# Shaping a nanobody against a VapC family toxin

The target is a VapC family toxin from a type II toxin-antitoxin system of Brevundimonas. The binding site spans helices and their adjoining loops, with both hydrophobic and charged side chains.

Target sequence, possibly one domain of the protein: MTGYVIDASVFIAGLVEEDQTQTARALLIDAEVSGAVAPGHVLLEVMNGLLMKERRGFIDRAYREEALNRFLGYGLRLDTARQPGAAHRRTMDLADRHGLTVYDAAYLELAQREGLVLGSLDKALRRAALALGVDIAPR

Starting nanobody (VHH) sequence: DVQLVESGGGLVQPGGSLRLSCAASESILNFFFMAWYRQGPGEQRELVAVIFGDGSTFYADSVKGRFTISRDNAKNMVYLLMSNLRPEDTAVYYCNRSKNAPWGQGTQVTVSS

Predicted structure:
């Protein structure tokens, strides 16, 4: 299987200018071509990340709205049809083991279950992925 | 759905130039990026060039230095300037905002003596 599980950190870096923007964008291009998937809650995390960027003065309201529209236009498949039970237990176990929120662990569970590369700029999530033998991007 | 109309293709000799145009039915500022793809005879569709909302660009290695993607936000147009064309550039060229979005008809580029 090819493709990436992409977390909110990559989307935010691709949408709001910062040091890792070009790296995030390169990953997002690769993921658009090969396949991009995320847990369903990624939308709320991106919305919150953009809201916080505005509140902290990094972007204004107009930019926030444009960035959200751009995110919604990205070719992302959402993993919203997970069966209750096994996937949820795995997510909790991963969160426990690696000191992650269940929201972050859901990205890791999806990447492991589907045999996909985890795309993330979050240090804790990347560390957890490497400990599990889940490939990460960017390297 | 966004409608995309490609144009500007044609027959050109090796070493020649063409400019392709892509007209979008809504603001291209609403897309994460716009891209050109191409599909040669008997080949799979491949990514050629990408432009982001802020103007930054990426190119496939096979076209880097020869092709230039650009945009006109006011007209909702994306362009592909192709220079120093080679026979292997012969393909139907498509623009799109995502490979999962509906494709336009494309525009044929034929590079032949």
């Amino acid at each position: 299987m090819t493709g990436y599980v992409i977390d909110a950190s990559v989307f935010i870096a691709g949408l709001v200018e910062e040091d890792q923007t070009q790296t995030a964008r390169a990953l997002l291009i690769d993921a658009e071509v090969s396949g991009a998937v995320a847990p369903g809650h990624v939308l709320l995390e991106v919305m919150n990340g953009l809201l916080m960027k505005e509140r902290r003065g990094f972007i204004d309201r107009a930019y926030r709205e444009e960035a959200l529209n751009r995110f919604l236009g990205y070719g992302l498949r959402l993993d919203t049809a997970r069966q209750p039970g096994a996937a949820h237990r795995r997510t909790m176990d991963l969160a426990d083991r690696h000191g992650l929120t269940v929201y972050d662990a859901a990205y890791l569970e999806l990447a492991q279950r589907e045999g996909l590369v985890l795309g993330s700029l979050d240090k804790a999530l990347r560390r957890a992925a490497l400990a599990l033998g889940v490939d990460i991007a960017p390297r | 759905d966004v409608q995309l109309v490609e144009s500007g293709g044609g027959l050109v000799q090796p070493g020649g130039s063409l400019r392709l145009s892509c007209a979008a039915s809504e603001s291209i500022l609403n897309f994460f990026f716009m891209a050109w793809y191409r599909q040669g005879p008997g080949e799979q569709r491949e990514l050629v060039a990408v432009i982001f909302g802020d103007g930054s660009t990426f190119y496939a290695d096979s076209v880097k230095g020869r092709f230039t993607i650009s945009r006109d936000n006011a007209k909702n147009m994306v362009y592909l300037l192709m220079s120093n064309l080679r026979p292997e550039d012969t393909a139907v060229y498509y623009c799109n905002r995502s490979k999962n979005a509906p494709w336009g008809q494309g525009t044929q580029v034929t590079v032949s003596s």

Numbering is sequential along each chain, not by an antibody scheme. All structures and outcomes here are computed, and none of these binders has been made or measured. Each design is built on and compared with the baseline, the best design so far.

## First contacts in the three CDR loops

The first design combines Leu29→Ser in CDR1 with Phe52→Trp in CDR2 and is predicted to enhance affinity. Ser29 only grazes target Arg70, to which the leucine's backbone was hydrogen-bonded. Trp52 lies against target Arg25 and Ile29 as the phenylalanine did, and its larger ring may cover them better, although neither change is tested alone. Both enter the baseline.

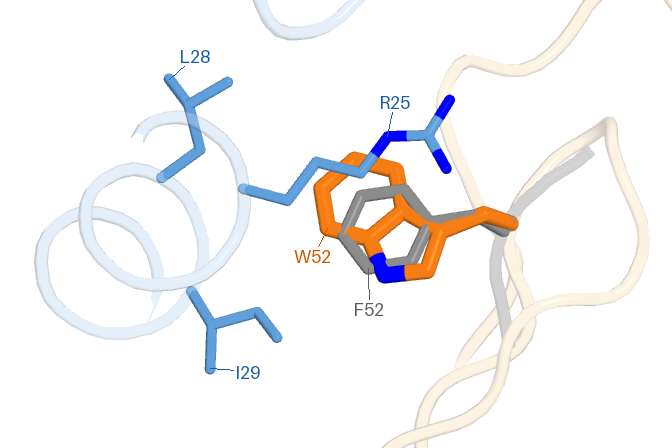
Phe52→Trp beside target Arg25, Leu28 and Ile29, with the old side chain gray, the new one orange and target residues blue. In every panel, a dashed line is a polar contact in that particular model; the text goes by what most predictions agree on, which may be fewer bonds.

With Ser56→Gly in CDR2 and Ser98→Leu in CDR3, predicted target engagement is reduced. Both positions touch the target only lightly, before and after. The losses appear elsewhere, including the hydrogen bond from framework Tyr37 to target Glu32 and the contact of framework Leu47 with target Val33. The bulkier leucine may unsettle its neighbors, and neither change is kept.

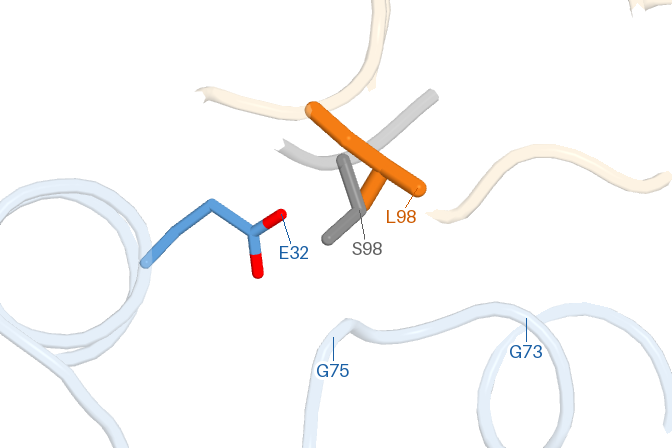
Ser98→Leu with target Glu32, Gly73 and Gly75.

Given Lys99→Arg in CDR3, predicted binding rises. Arginine keeps the lysine's packing and backbone hydrogen bonds with target Glu32, though not its bond to the backbone of target Val33. Binder Leu47 also gains contact with Glu32. The broad, positive guanidinium group may fit this acidic spot better, and Arg99 joins the baseline.

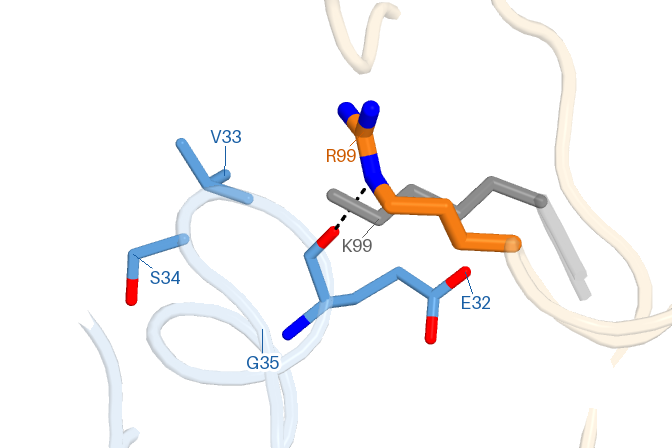
Lys99→Arg with target Glu32, Val33, Ser34 and Gly35.

Arg99→Val is predicted to be strongly affinity-reducing. Valine rests on target Val33 and gives up the arginine's interactions with target Glu32, which also loses its contacts with binder Tyr37 and Leu47. A short, nonpolar side chain seems unable to support this cluster, so arginine stays.

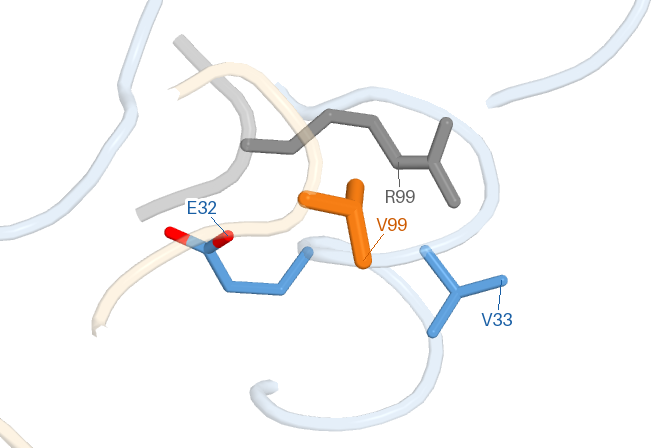
Arg99→Val with target Glu32 and Val33.

## CDR2 along target Arg25 and Ile29

Asp54→Thr greatly reduces modelled engagement. The aspartate forms a salt bridge with target Arg25, whereas threonine offers it only a neutral hydrogen bond. Since contact survives, the size of the loss suggests that the negative charge itself matters. The baseline keeps Asp54.

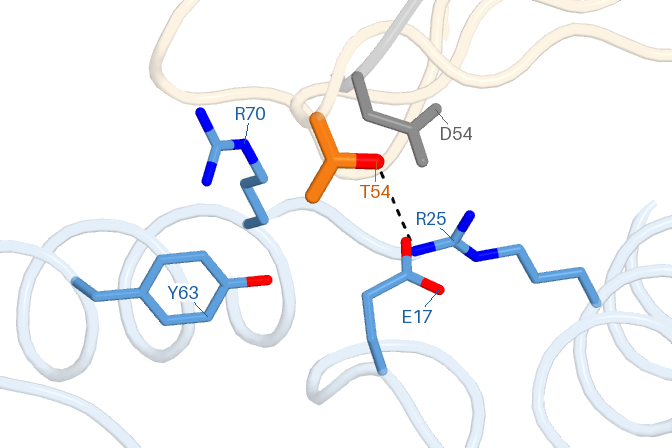
Asp54→Thr with target Glu17, Arg25, Tyr63 and Arg70.

With Phe58→Asn, binding is expected to drop. Both side chains contact target Ile29, but a small polar amide is probably a poorer partner for isoleucine than an aromatic ring is. Binder Trp52 also loses touch with target Leu28, and the change is set aside.

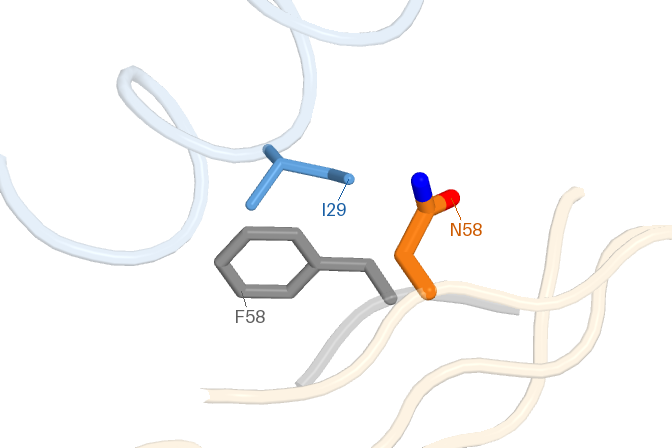
Phe58→Asn with target Ile29.

## The aromatic residues of CDR1 and their neighbors

The pair Phe32→Ile and Phe33→Leu is predicted to reduce affinity sharply. Binder Phe32 nestles among target Gly14, Leu15, Leu28, Arg70 and Tyr74, and isoleucine no longer reaches Gly14 or Leu28. Binder Phe33 lies against target Glu32 and Tyr74, while Leu33 finds no lasting contact. This design alone cannot apportion the loss, and the baseline stands.

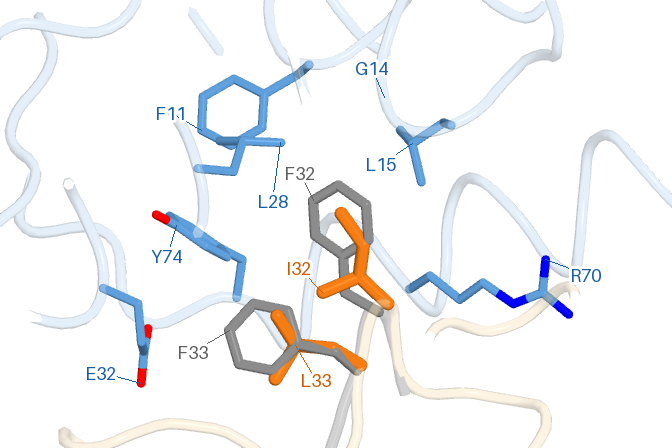
Phe32→Ile and Phe33→Leu with target Phe11, Gly14, Leu15, Leu28, Glu32, Arg70 and Tyr74.

Combining Phe31→Leu with Arg99→Tyr leaves computed engagement far below the baseline. Position 31 merely brushes target Arg70 with either side chain. Tyr99 keeps a backbone hydrogen bond to target Glu32 but leans on target Val33, and binder Tyr37 loses its hold on Glu32. The resemblance to Val99 points toward position 99, though Leu31 may contribute. Both changes are discarded.

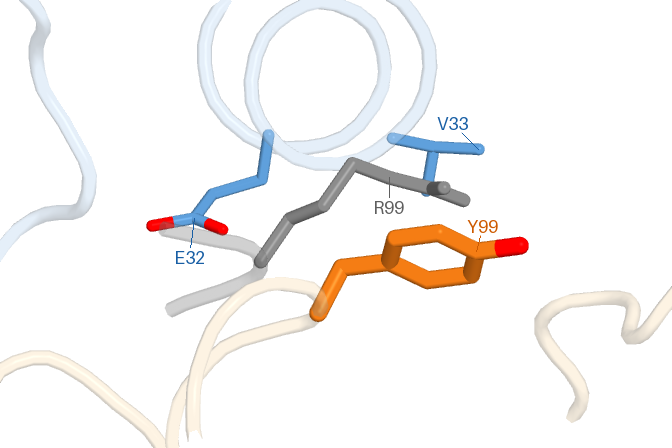
Arg99→Tyr with target Glu32 and Val33.

Given Phe32→Leu and the CDR2 reversion Trp52→Phe, predicted binding drops. Leu32 retains target Arg70 and Tyr74 but loses Gly14, Leu15 and Leu28. Phe52 also misses target Leu28, which the baseline's tryptophan reaches. Both smaller side chains seem to leave hydrophobic surface less well covered, and neither is adopted.

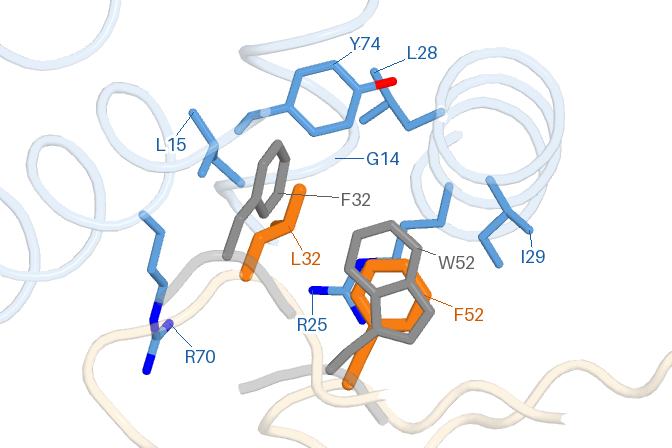
Phe32→Leu and Trp52→Phe with target Gly14, Leu15, Arg25, Leu28, Ile29, Arg70 and Tyr74.

Phe32→Ile on its own is predicted to be strongly affinity-reducing. Contacts with target Gly14 and Leu28 disappear again, suggesting that a shorter, branched side chain cannot span the space a flat ring fills. This change could by itself account for the earlier loss alongside Leu33. Phe32 remains.

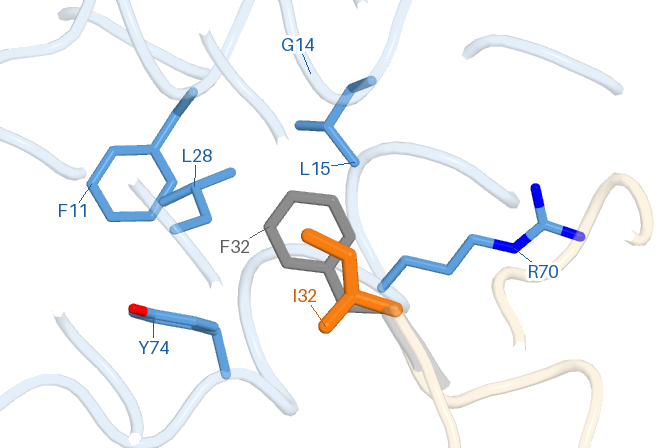
Phe32→Ile with target Phe11, Gly14, Leu15, Leu28, Arg70 and Tyr74.

## The CDR2 face and the CDR3 edge

Gly53→Asn in CDR2 with Asn100→Ser in CDR3 reduces predicted engagement. Asn53 settles against target Arg70, which glycine hardly touches, while the shorter Ser100 loses the asparagine's hydrogen bond to the backbone of target Gly75. That bond is a plausible cause, but packing by binder Tyr37, Leu47 and Trp52 also suffers. The pair is not kept.

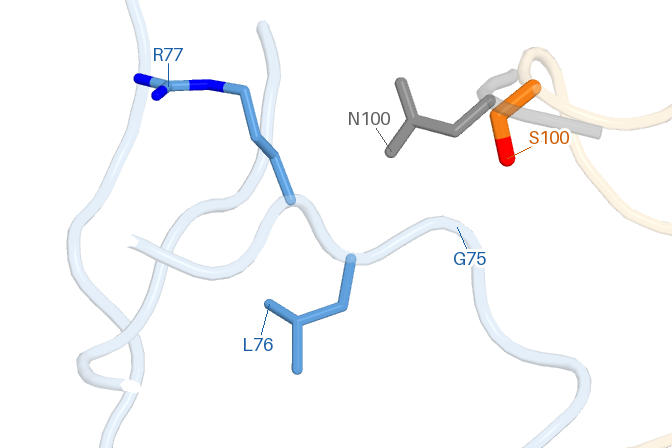
Asn100→Ser with target Gly75, Leu76 and Arg77.

With Trp52→Gln, predicted binding falls steeply. Tryptophan covers target Arg25, Leu28 and Ile29, whereas the glutamine variant cannot be placed reliably on the target, so its contacts are unknown. The large ring may help to seat the whole nanobody, and it stays.

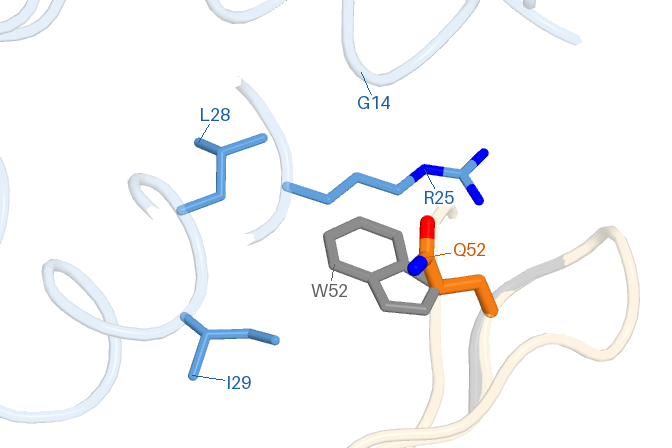
Trp52→Gln, laid onto the earlier design's pose, with target Gly14, Arg25, Leu28 and Ile29.

Phe58→Lys is classed as strongly affinity-reducing in the prediction. The ring's packing against target Ile29 gives way to glancing contact with target Ala26 and Ile29, and binder Leu47 and Trp52 lose contacts too. Together with Asn58, this suggests that polar or charged groups suit this hydrophobic spot poorly. Phe58 is retained.

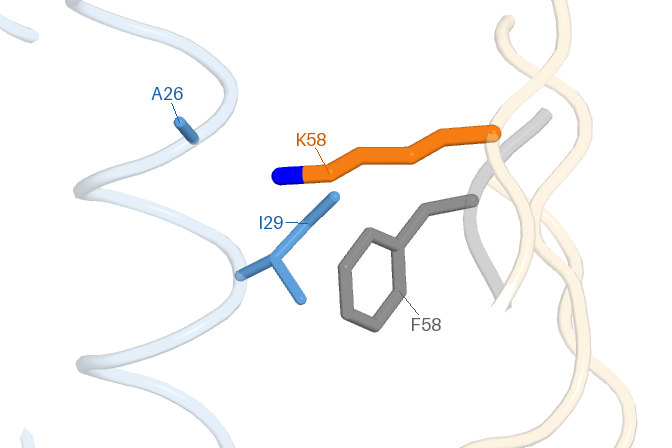
Phe58→Lys with target Ala26 and Ile29.

## Around target Arg70, Tyr74 and Arg25

Ser29→Gly with Phe33→Leu, both in CDR1, improves modelled engagement. Gly29 keeps the backbone hydrogen bond to target Arg70 that serine makes in this baseline, and Leu33 contacts target Tyr74 while giving up target Glu32. Binder Gly53 gains a backbone hydrogen bond to Arg70, perhaps because the smaller residues let the loops settle differently. Neither change can be credited alone, and both enter the baseline.

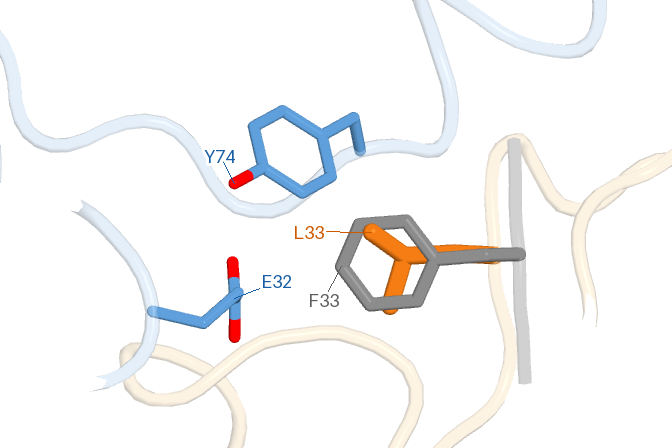
Phe33→Leu with target Glu32 and Tyr74.

Given Ser56→Val in CDR2, predicted binding stays about level. Either side chain only skims target Arg25, and no other contact shifts, as would be expected at the rim of an interface. The baseline keeps serine.

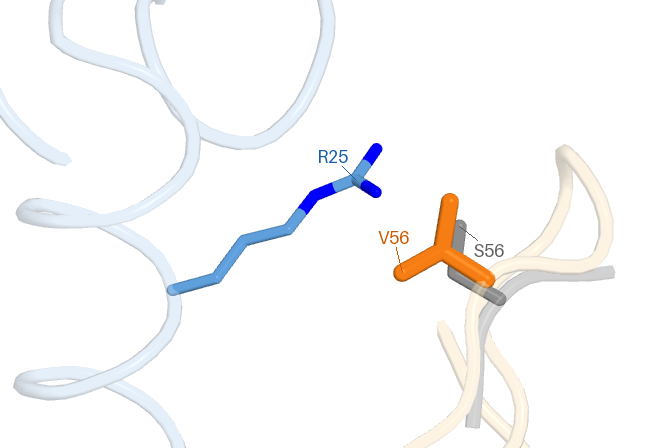
Ser56→Val with target Arg25.

Gly53→Ser together with Ser56→Val is predicted to be roughly affinity-neutral. Ser53 trades the glycine's backbone hydrogen bond to target Arg70 for packing against the same residue, while Val56 again just grazes target Arg25. The exchange appears to be about even, and neither change is carried forward.

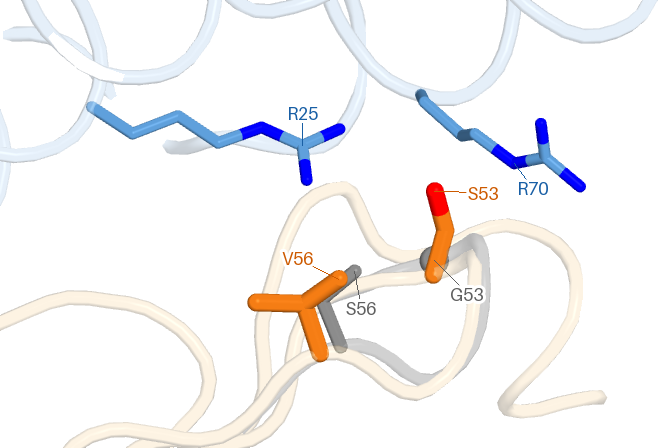
Gly53→Ser and Ser56→Val with target Arg25 and Arg70.

## The whole interface

The best design overall carries Leu29→Gly, Phe33→Leu, Phe52→Trp and Lys99→Arg. It is predicted to bind far better than the starting nanobody, and its interface is modelled with confidence.

Final sequence: DVQLVESGGGLVQPGGSLRLSCAASESIGNFFLMAWYRQGPGEQRELVAVIWGDGSTFYADSVKGRFTISRDNAKNMVYLLMSNLRPEDTAVYYCNRSRNAPWGQGTQVTVSS

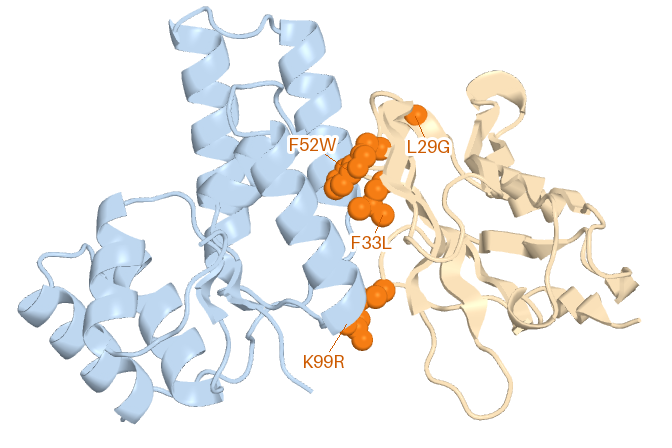
The final complex, with the target pale blue, the binder pale orange and the side chains that differ from the start as orange spheres.

The predictions favor aromatic side chains over the target's hydrophobic surface. Binder Phe32 fills the space among target Gly14, Leu15, Leu28, Arg70 and Tyr74. Binder Trp52 covers target Arg25, Leu28 and Ile29, and binder Phe58 adds to the packing on Ile29.

Around these rings they favor complementary charges: aspartate at binder position 54 for target Arg25, and a long, positive side chain at 99, arginine ahead of lysine, beside target Glu32. In the final model, framework Tyr37 also hydrogen-bonds to Glu32, and CDR3 residues Arg97, Ser98 and Asn100 bond to the target backbone at Gly73 or Gly75. Binder Gly29 and Leu33 are favored as a pair, while position 56 tolerates valine, with or without serine at 53.

The changes to avoid, by these predictions, are aliphatic replacements for the ring at binder position 32, polar residues at 52 or 58, loss of the negative charge at 54, and uncharged residues such as valine or tyrosine at 99.